Fitting a nanobody to a HicB family protein

How does a binder grip a surface that is partly greasy, partly acidic and partly exposed backbone? That was the problem posed by this site on a bacterial HicB family protein, where strands and loops lie beside a helix rich in glutamate. Covering hydrophobic groups pays, but burying a polar group without a partner costs energy. All structures and binding effects described here were computed, not measured.

The target sequence was: MNTMEYKEYVAKIEYDPEIKLFCGTVINATPNTFYGASVDELEKELANTIEEYFKFCSEKGLKPKKPEVQSVRS

The starting nanobody was: QVQLVESGGGLVQAGGSLRLSCAASGFIFSFNAMYWYRQAPGKEREWVAAINAFGSHTEYADSVKGRFTISRDNAKNTVYLQMNSLKPEDTAVYYCYVRILGKYWGQGTQVTVSA

In silico complex, binder last:
């Protein structure tokens, strides 16, 4: 399983040959999804997604959900 | 619970324009990248465009680059596809799509471009 991590948020990375992009989904917290054409783009998009999630929570007076420890299932 | 409902399709002459809309519900729209696909009769479904969750980055298939623009309004939970300079080969059913641990498709909206 290809994964990527930012501040303990883990995203599963899958290549979609139809669109020729890598797609990412956060799996150990509320799902945030993103895409990129390279590892560098994916890392930037993951970080952006999580930082925007933090900003959203701060603006609403909410605490971000802490990432959960995930068991390997497949 | 995830629902995607496309609208705005129709019949248009080549060189014309259409704007498609996709209303989304049942998930947190603003946290998810959104996609447009299309399927012409007798052909495989093909990807058209993608937009990231925040609307700051877009990607397009080569066949539509420069003619189509994907956009989103996170306050209205809606993603759009502005289609300009339409060609007969753009004739297809257009679907919006989201991938949130599963794959979710709208029912599609027909676009027909006459020569």

Numbering runs sequentially along each chain, rather than by an antibody scheme. At the start, the binder's CDR1 loop paired with the backbone of target Thr33, CDR2 lay against target Tyr35 and the helix, and CDR3 reached target Glu14, Asp16 and Pro31. Each variant was made from the template, meaning the best design so far. Edited residues always belong to the binder, and the residues they touch belong to the target.

The first variant combined Y35D, T58R and L101S. Binder Tyr35 had rested on target Ile19 and Tyr35, Thr58 had grazed that same tyrosine, and Leu101 had touched Pro31. Computed binding went down. The new aspartate hydrogen-bonded to target Tyr35 but left Ile19, and neither of the other new residues found a steady partner. Lost hydrophobic cover was a plausible cause.

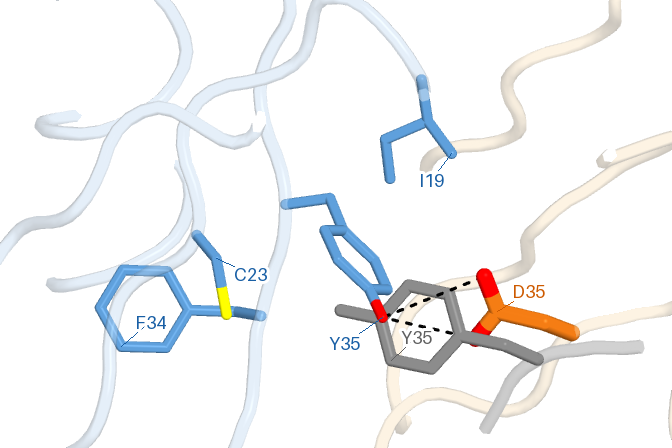
Y35D near target Ile19 and Tyr35, with the old side chain gray, the new one orange and target residues blue. The close-ups each come from a single predicted structure, whose polar contacts are dashed; a bond that most other predictions lack is treated as absent in the text.

N32Q lengthened a CDR1 side chain that had packed against and hydrogen-bonded to target Thr33. Predicted affinity was higher, and this became the template. Glutamine kept the bond to Thr33 and added one to the backbone of Pro31, probably thanks to the reach of its extra methylene.

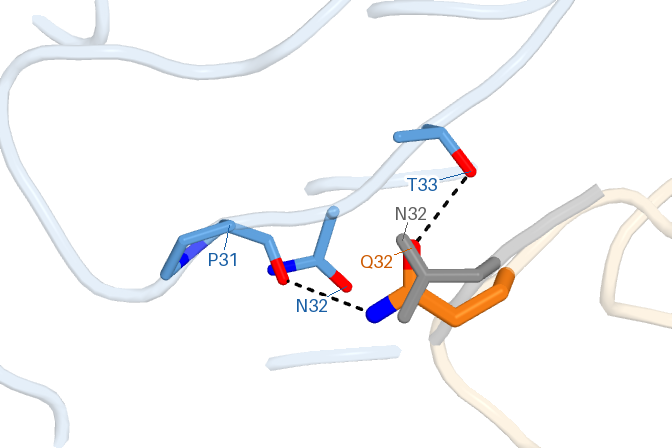
N32Q beside target Pro31, Asn32 and Thr33.

Next came F31Y and A33I, both in CDR1. Phe31 had nestled among target Thr30, Asn32, Tyr53 and Phe56, while Ala33 had touched Tyr35, and both had bonded to Thr33 through their backbones. The pair scored far below the template. The complex could not be modelled with confidence, so there were no reliable contacts to explain why.

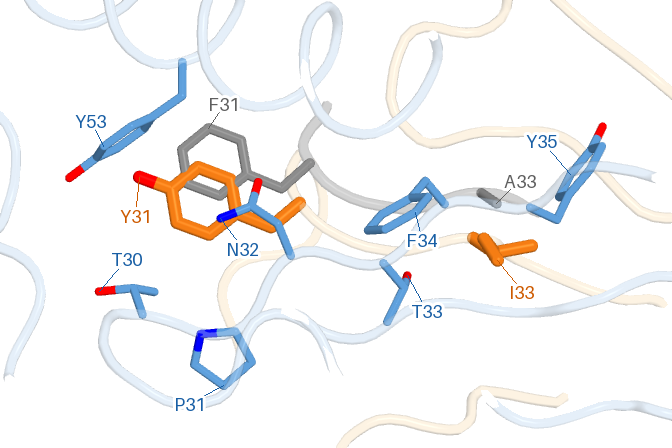
F31Y and A33I with target Thr30, Thr33, Tyr35 and Tyr53.

Another variant carried Q32H, H57V and I100V. Gln32 had bonded to target Pro31 and Thr33, His57 in CDR2 to Tyr35 and Glu41, and Ile100 had brushed Thr33. Computed binding fell sharply. His32 still engaged both its neighbors and Val100 gave up little, but Val57 retained only a backbone bond to Tyr35. Removing a polar partner for Glu41 seemed the likeliest cost.

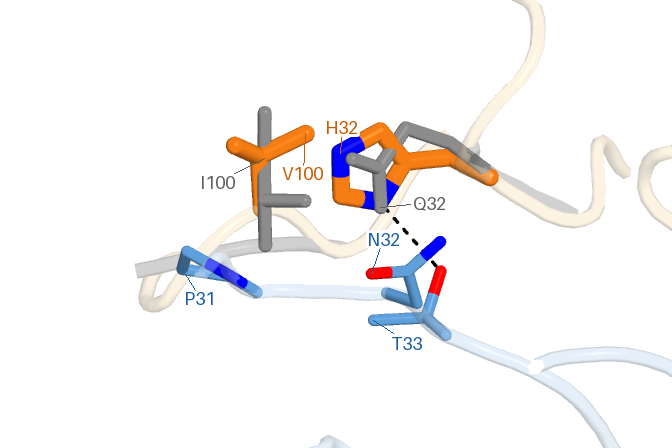
Q32H and I100V near target Pro31, Asn32 and Thr33.

A50L, H57K and Y97R were then tried together. Ala50 had touched target Tyr35, His57 had bridged Tyr35 and Glu41, and Tyr97 had no steady contact. The combination was predicted to be helpful and was carried forward. Lys57 formed salt bridges with Glu41 and Glu45 while holding Tyr35, Leu50 packed on that ring, and Arg97 just reached Asp16. Binder Trp47 also gained contact with target Glu18. A flexible cation suits paired glutamates, although the gain could not be assigned to one edit.

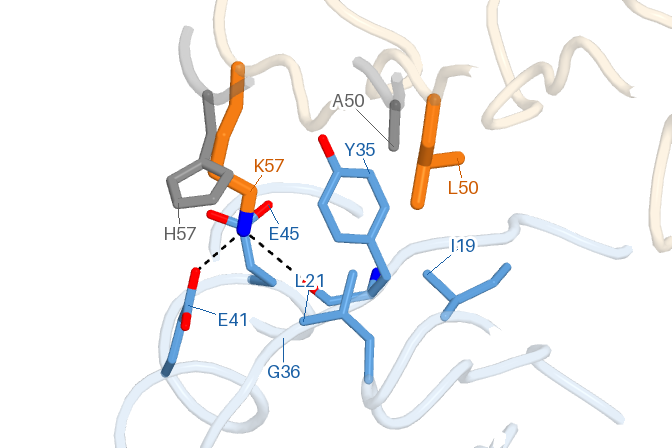
H57K and A50L with target Tyr35, Glu41 and Glu45.

The following variant introduced I51P, F54Y and L101R. Ile51 had grazed target Tyr35, Phe54 had lain along the helix at Asn48, Thr49 and Glu52, and Leu101 by then had no steady partner. Predicted affinity was much lower. Tyr54 shifted toward Glu52 and Tyr53, Pro51 and Arg101 made no lasting contact, and binder Asn52 lost its backbone bond to target Tyr35. Proline may have distorted CDR2, or the added hydroxyl may have displaced the ring.

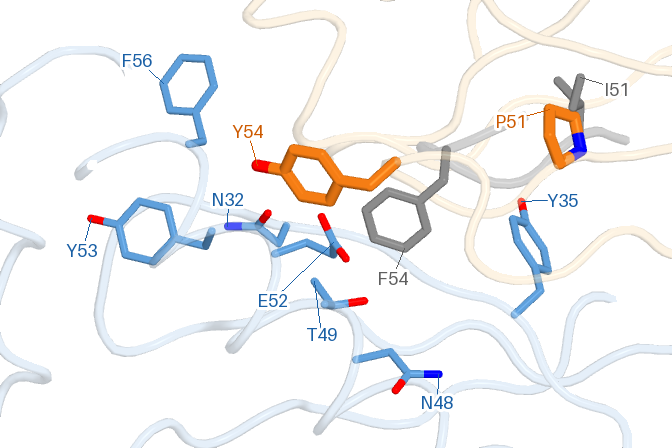
F54Y and I51P with target Tyr35, Asn48, Thr49, Glu52 and Tyr53.

N52T and K57N changed two CDR2 residues that had held target Tyr35, the lysine also pairing with Glu41 and Glu45. This variant scored far below the template. Thr52 lost contact, and Asn57 offered only a hydrogen bond to Glu45. Binder Phe31 and Gln32 also lost their bonds to target Thr33, suggesting that loosening one loop unsettled the other.

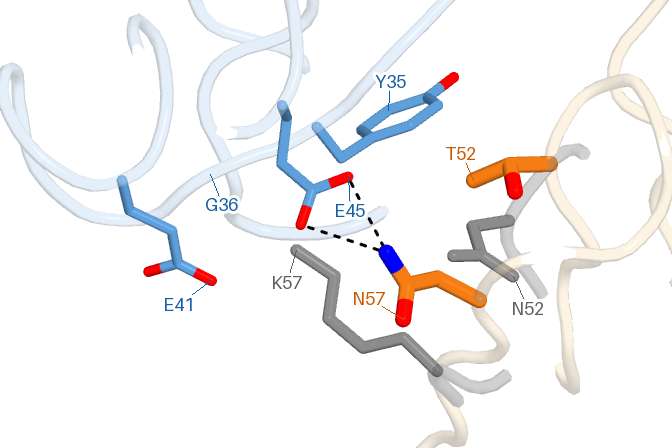
K57N and N52T near target Tyr35, Glu41 and Glu45.

Then came F31L, R97H and R99K. Phe31 had filled the patch around target Tyr53 and Phe56, Arg97 had brushed Asp16, and Arg99 had paired with Glu14 and Asp16 and touched Cys23. The edits were predicted to be harmless, with no clear gain, so the template stayed. Leu31 kept Asn32, Tyr53 and the backbone pairing, His97 had no steady contact, and Lys99 made only glancing ones. Apparently a smaller hydrophobe could serve at 31, and the CDR3 salt bridges were dispensable.

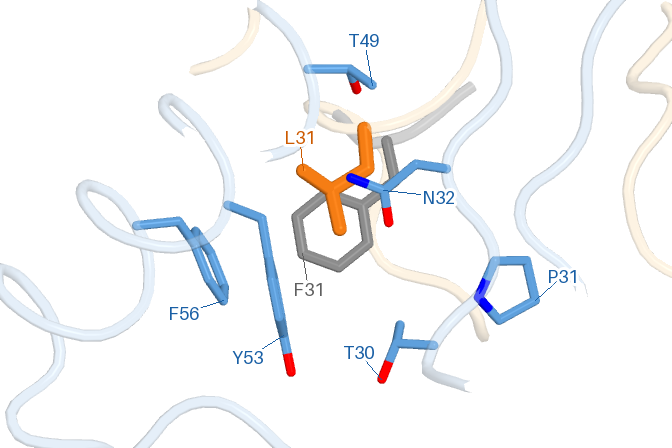
F31L among target Thr30, Asn32, Tyr53 and Phe56.

L50A and I100T replaced a leucine lying on target Tyr35 and an isoleucine skimming Thr33. Computed binding went down. Both new residues kept those partners, but binder Trp47 lost target Glu18 and binder Phe54 lost Asn48. The bulk of leucine may have helped seat the surrounding interface.

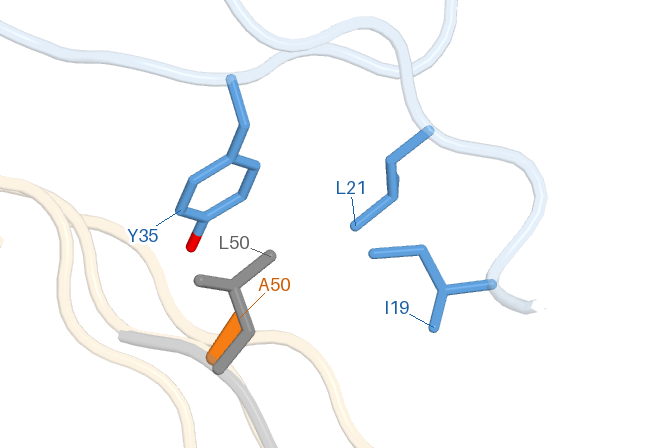
L50A with target Ile19, Leu21 and Tyr35.

Y35R, made alone, replaced the binder tyrosine resting on target Ile19. It was predicted to be harmful. Arginine kept Ile19, formed a salt bridge with Asp16 and bonded to target Tyr35, yet binder Trp47 and Asn52 lost their backbone bonds to the target. The new contacts probably did not repay that disturbance and the cost of stripping water from a charge.

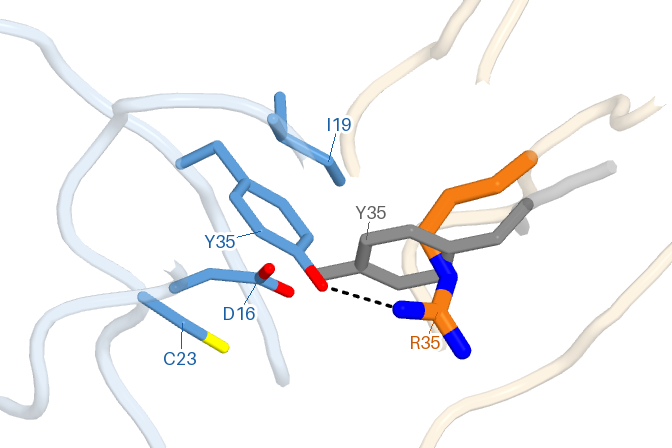
Y35R with target Asp16, Ile19 and Tyr35.

Q32N, L50A and I100L altered the glutamine bonded to target Pro31 and Thr33, the leucine on Tyr35, and the isoleucine near Thr33. Predicted affinity was lower. Asparagine bonded only to Thr33, while Leu100 remained peripheral. Despite new backbone bonds, the contacts with target Glu18 and Asn48 vanished again, consistent with both shortened side chains having been useful at their former length.

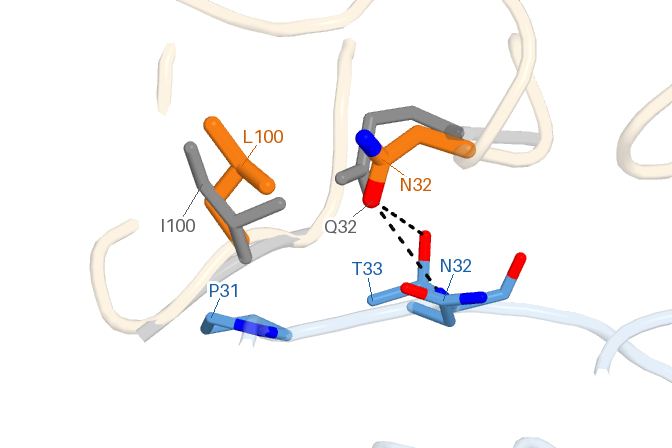
Q32N and I100L beside target Pro31, Asn32 and Thr33.

A33I was next paired with E59S. Ala33 had bonded to target Thr33 and touched Tyr35, and Glu59 had lain against Leu21 and Tyr35. Computed binding went up, giving a new template. Ile33 spread across Thr33, Phe34 and Tyr35, and Ser59 hydrogen-bonded to Tyr35. Fuller packing and one less negative charge facing an acidic target could both have helped. Since isoleucine fitted here, suspicion for the earlier uncertain complex shifted toward F31Y.

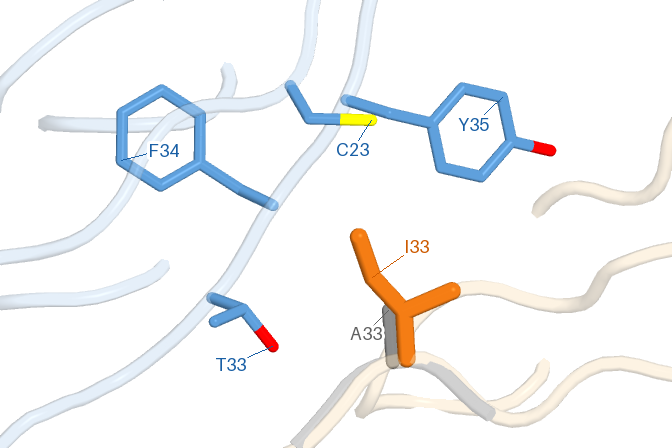
A33I against target Thr33, Phe34 and Tyr35.

K57G, T58Y and S59V changed consecutive residues that had all bonded to target Tyr35, with Lys57 also holding Glu41 and Glu45. The variant scored below the template. Tyr58 preserved its backbone bond and Val59 packed on Leu21 and Tyr35, but glycine scarcely met the target. Losing the salt bridges was the likely penalty.

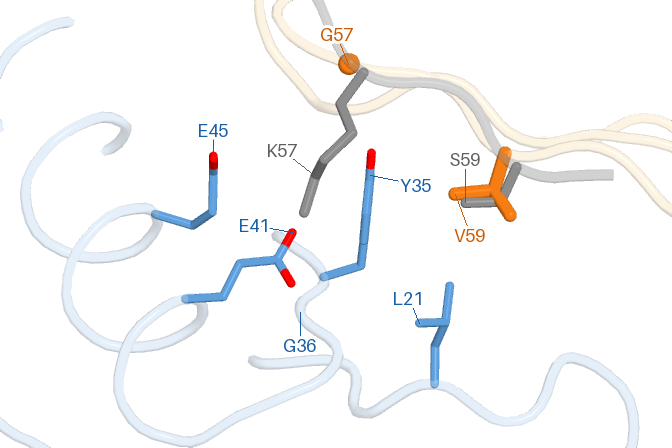
K57G and S59V with target Leu21, Tyr35, Glu41 and Glu45.

Q32H, I51V and R99S followed. Gln32 had bonded to target Pro31 and Thr33, Ile51 had grazed Tyr35, and Arg99 had retained a salt bridge to Glu14. Predicted affinity was higher, and this variant took over as template. His32 packed on Pro31 and Asn32 while still bonding to Thr33, Val51 remained marginal, and Ser99 gave up the salt bridge. The ring's added packing may have helped, which would point away from histidine as the cause of the earlier drop with H57V.

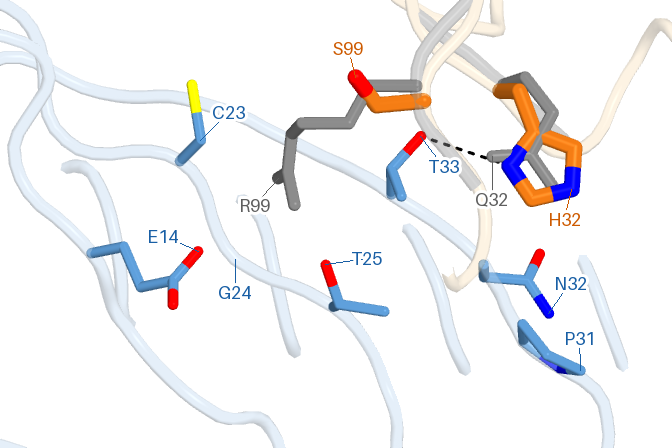
Q32H and R99S with target Glu14, Pro31, Asn32 and Thr33.

F31W, L50M and S99R replaced the phenylalanine against target Tyr53 and Phe56, the leucine on Tyr35, and a serine just touching Thr33. Together they were predicted to be harmful. Tryptophan kept the same partners, methionine added Ile19, and arginine regained Glu14. However, binder His32 lost its bond to Thr33 and Lys57 its bridge to Glu45, so the larger residues may have nudged the loops out of place.

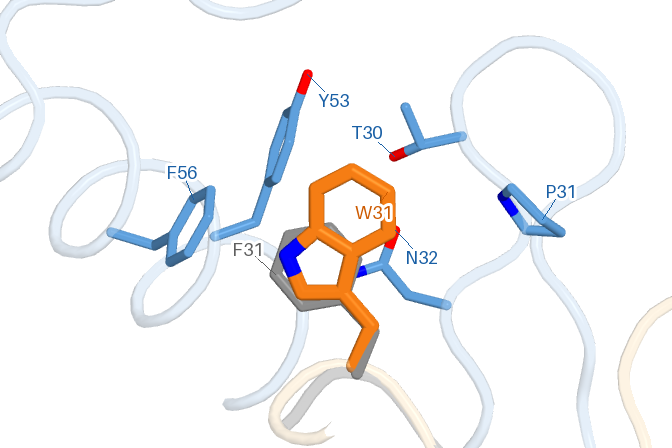
F31W among target Thr30, Asn32, Tyr53 and Phe56.

F31T and H32Q edited neighbors that had together covered target Thr30 through Thr33, with Phe31 extending to Tyr53 and Phe56. Computed binding dropped steeply. Glutamine resumed its familiar hydrogen bonds, but threonine kept only Asn32 and the backbone pairing. Because glutamine had served in earlier templates, uncovering the aromatic patch was the more probable cause.

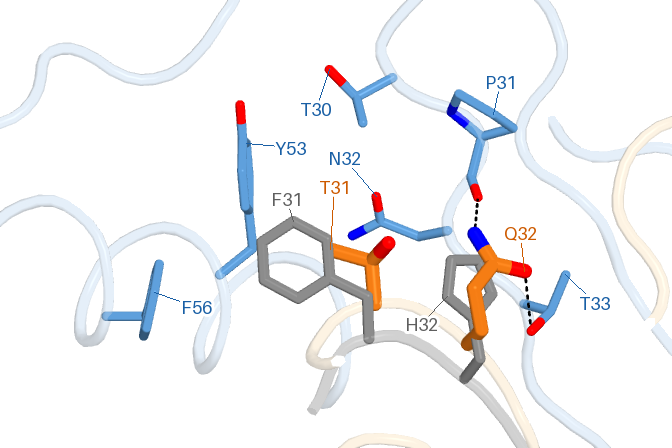
F31T and H32Q with target Pro31, Thr33, Tyr53 and Phe56.

Y35W, K57Y and S59N replaced the tyrosine on target Ile19, the lysine holding Tyr35, Glu41 and Glu45, and a serine by then only skimming Leu21 and Tyr35. Predicted affinity was far lower. Trp35 packed on Ile19 and Tyr35, Tyr57 hydrogen-bonded to Glu41 without any salt bridge, and Asn59 touched Leu21. The whole binder shifted, and CDR1 lost its backbone bonds to target Thr33, perhaps because the bulkier rings could not fit the original arrangement.

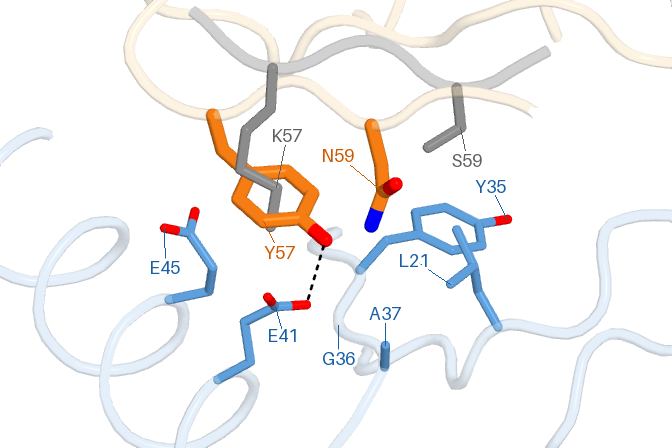
K57Y and S59N with target Leu21, Tyr35, Glu41 and Glu45.

The best design overall was therefore the template made by Q32H, I51V and R99S. It differed from the start by N32H, A33I, A50L, I51V, H57K, E59S, Y97R and R99S, scored far above it, and had a confidently modelled interface.

Its sequence was: QVQLVESGGGLVQAGGSLRLSCAASGFIFSFHIMYWYRQAPGKEREWVALVNAFGSKTSYADSVKGRFTISRDNAKNTVYLQMNSLKPEDTAVYYCRVSILGKYWGQGTQVTVSA

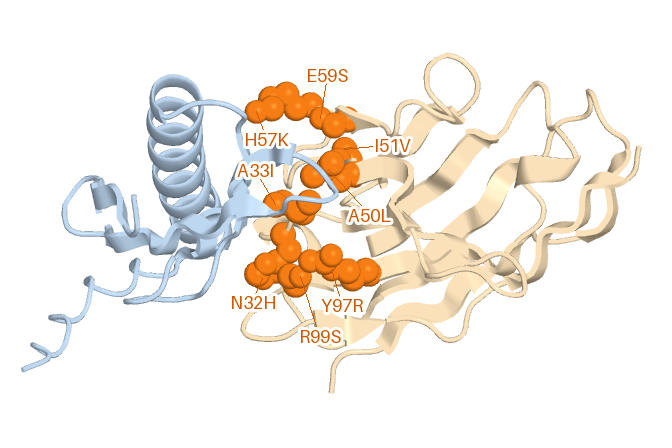
The final complex, with the target pale blue, the binder pale orange and side chains changed from the start as orange spheres.

What did this target want? The predictions favored CDR1 backbone bonds to target Thr33, with a hydrophobe at binder position 31, phenylalanine or perhaps leucine, against Tyr53. At 32 they favored histidine or glutamine, long enough to reach Pro31 while bonding to Thr33. Around target Tyr35 they favored binder Ile33, Leu50 and Asn52 for packing, a small polar residue at 59, and lysine at 57 to pair with Glu41 and Glu45. Binder Phe54 covered the helix, while binder Tyr35 and Trp47 covered Ile19.

The predictions argued against charge at binder 35, a small polar residue or a larger ring at 31, alanine at 50, and giving up the positive charge at 57, though most of that evidence came from combined edits. Salt bridges from CDR3 appeared optional, and new contacts tended not to pay when they disturbed existing ones.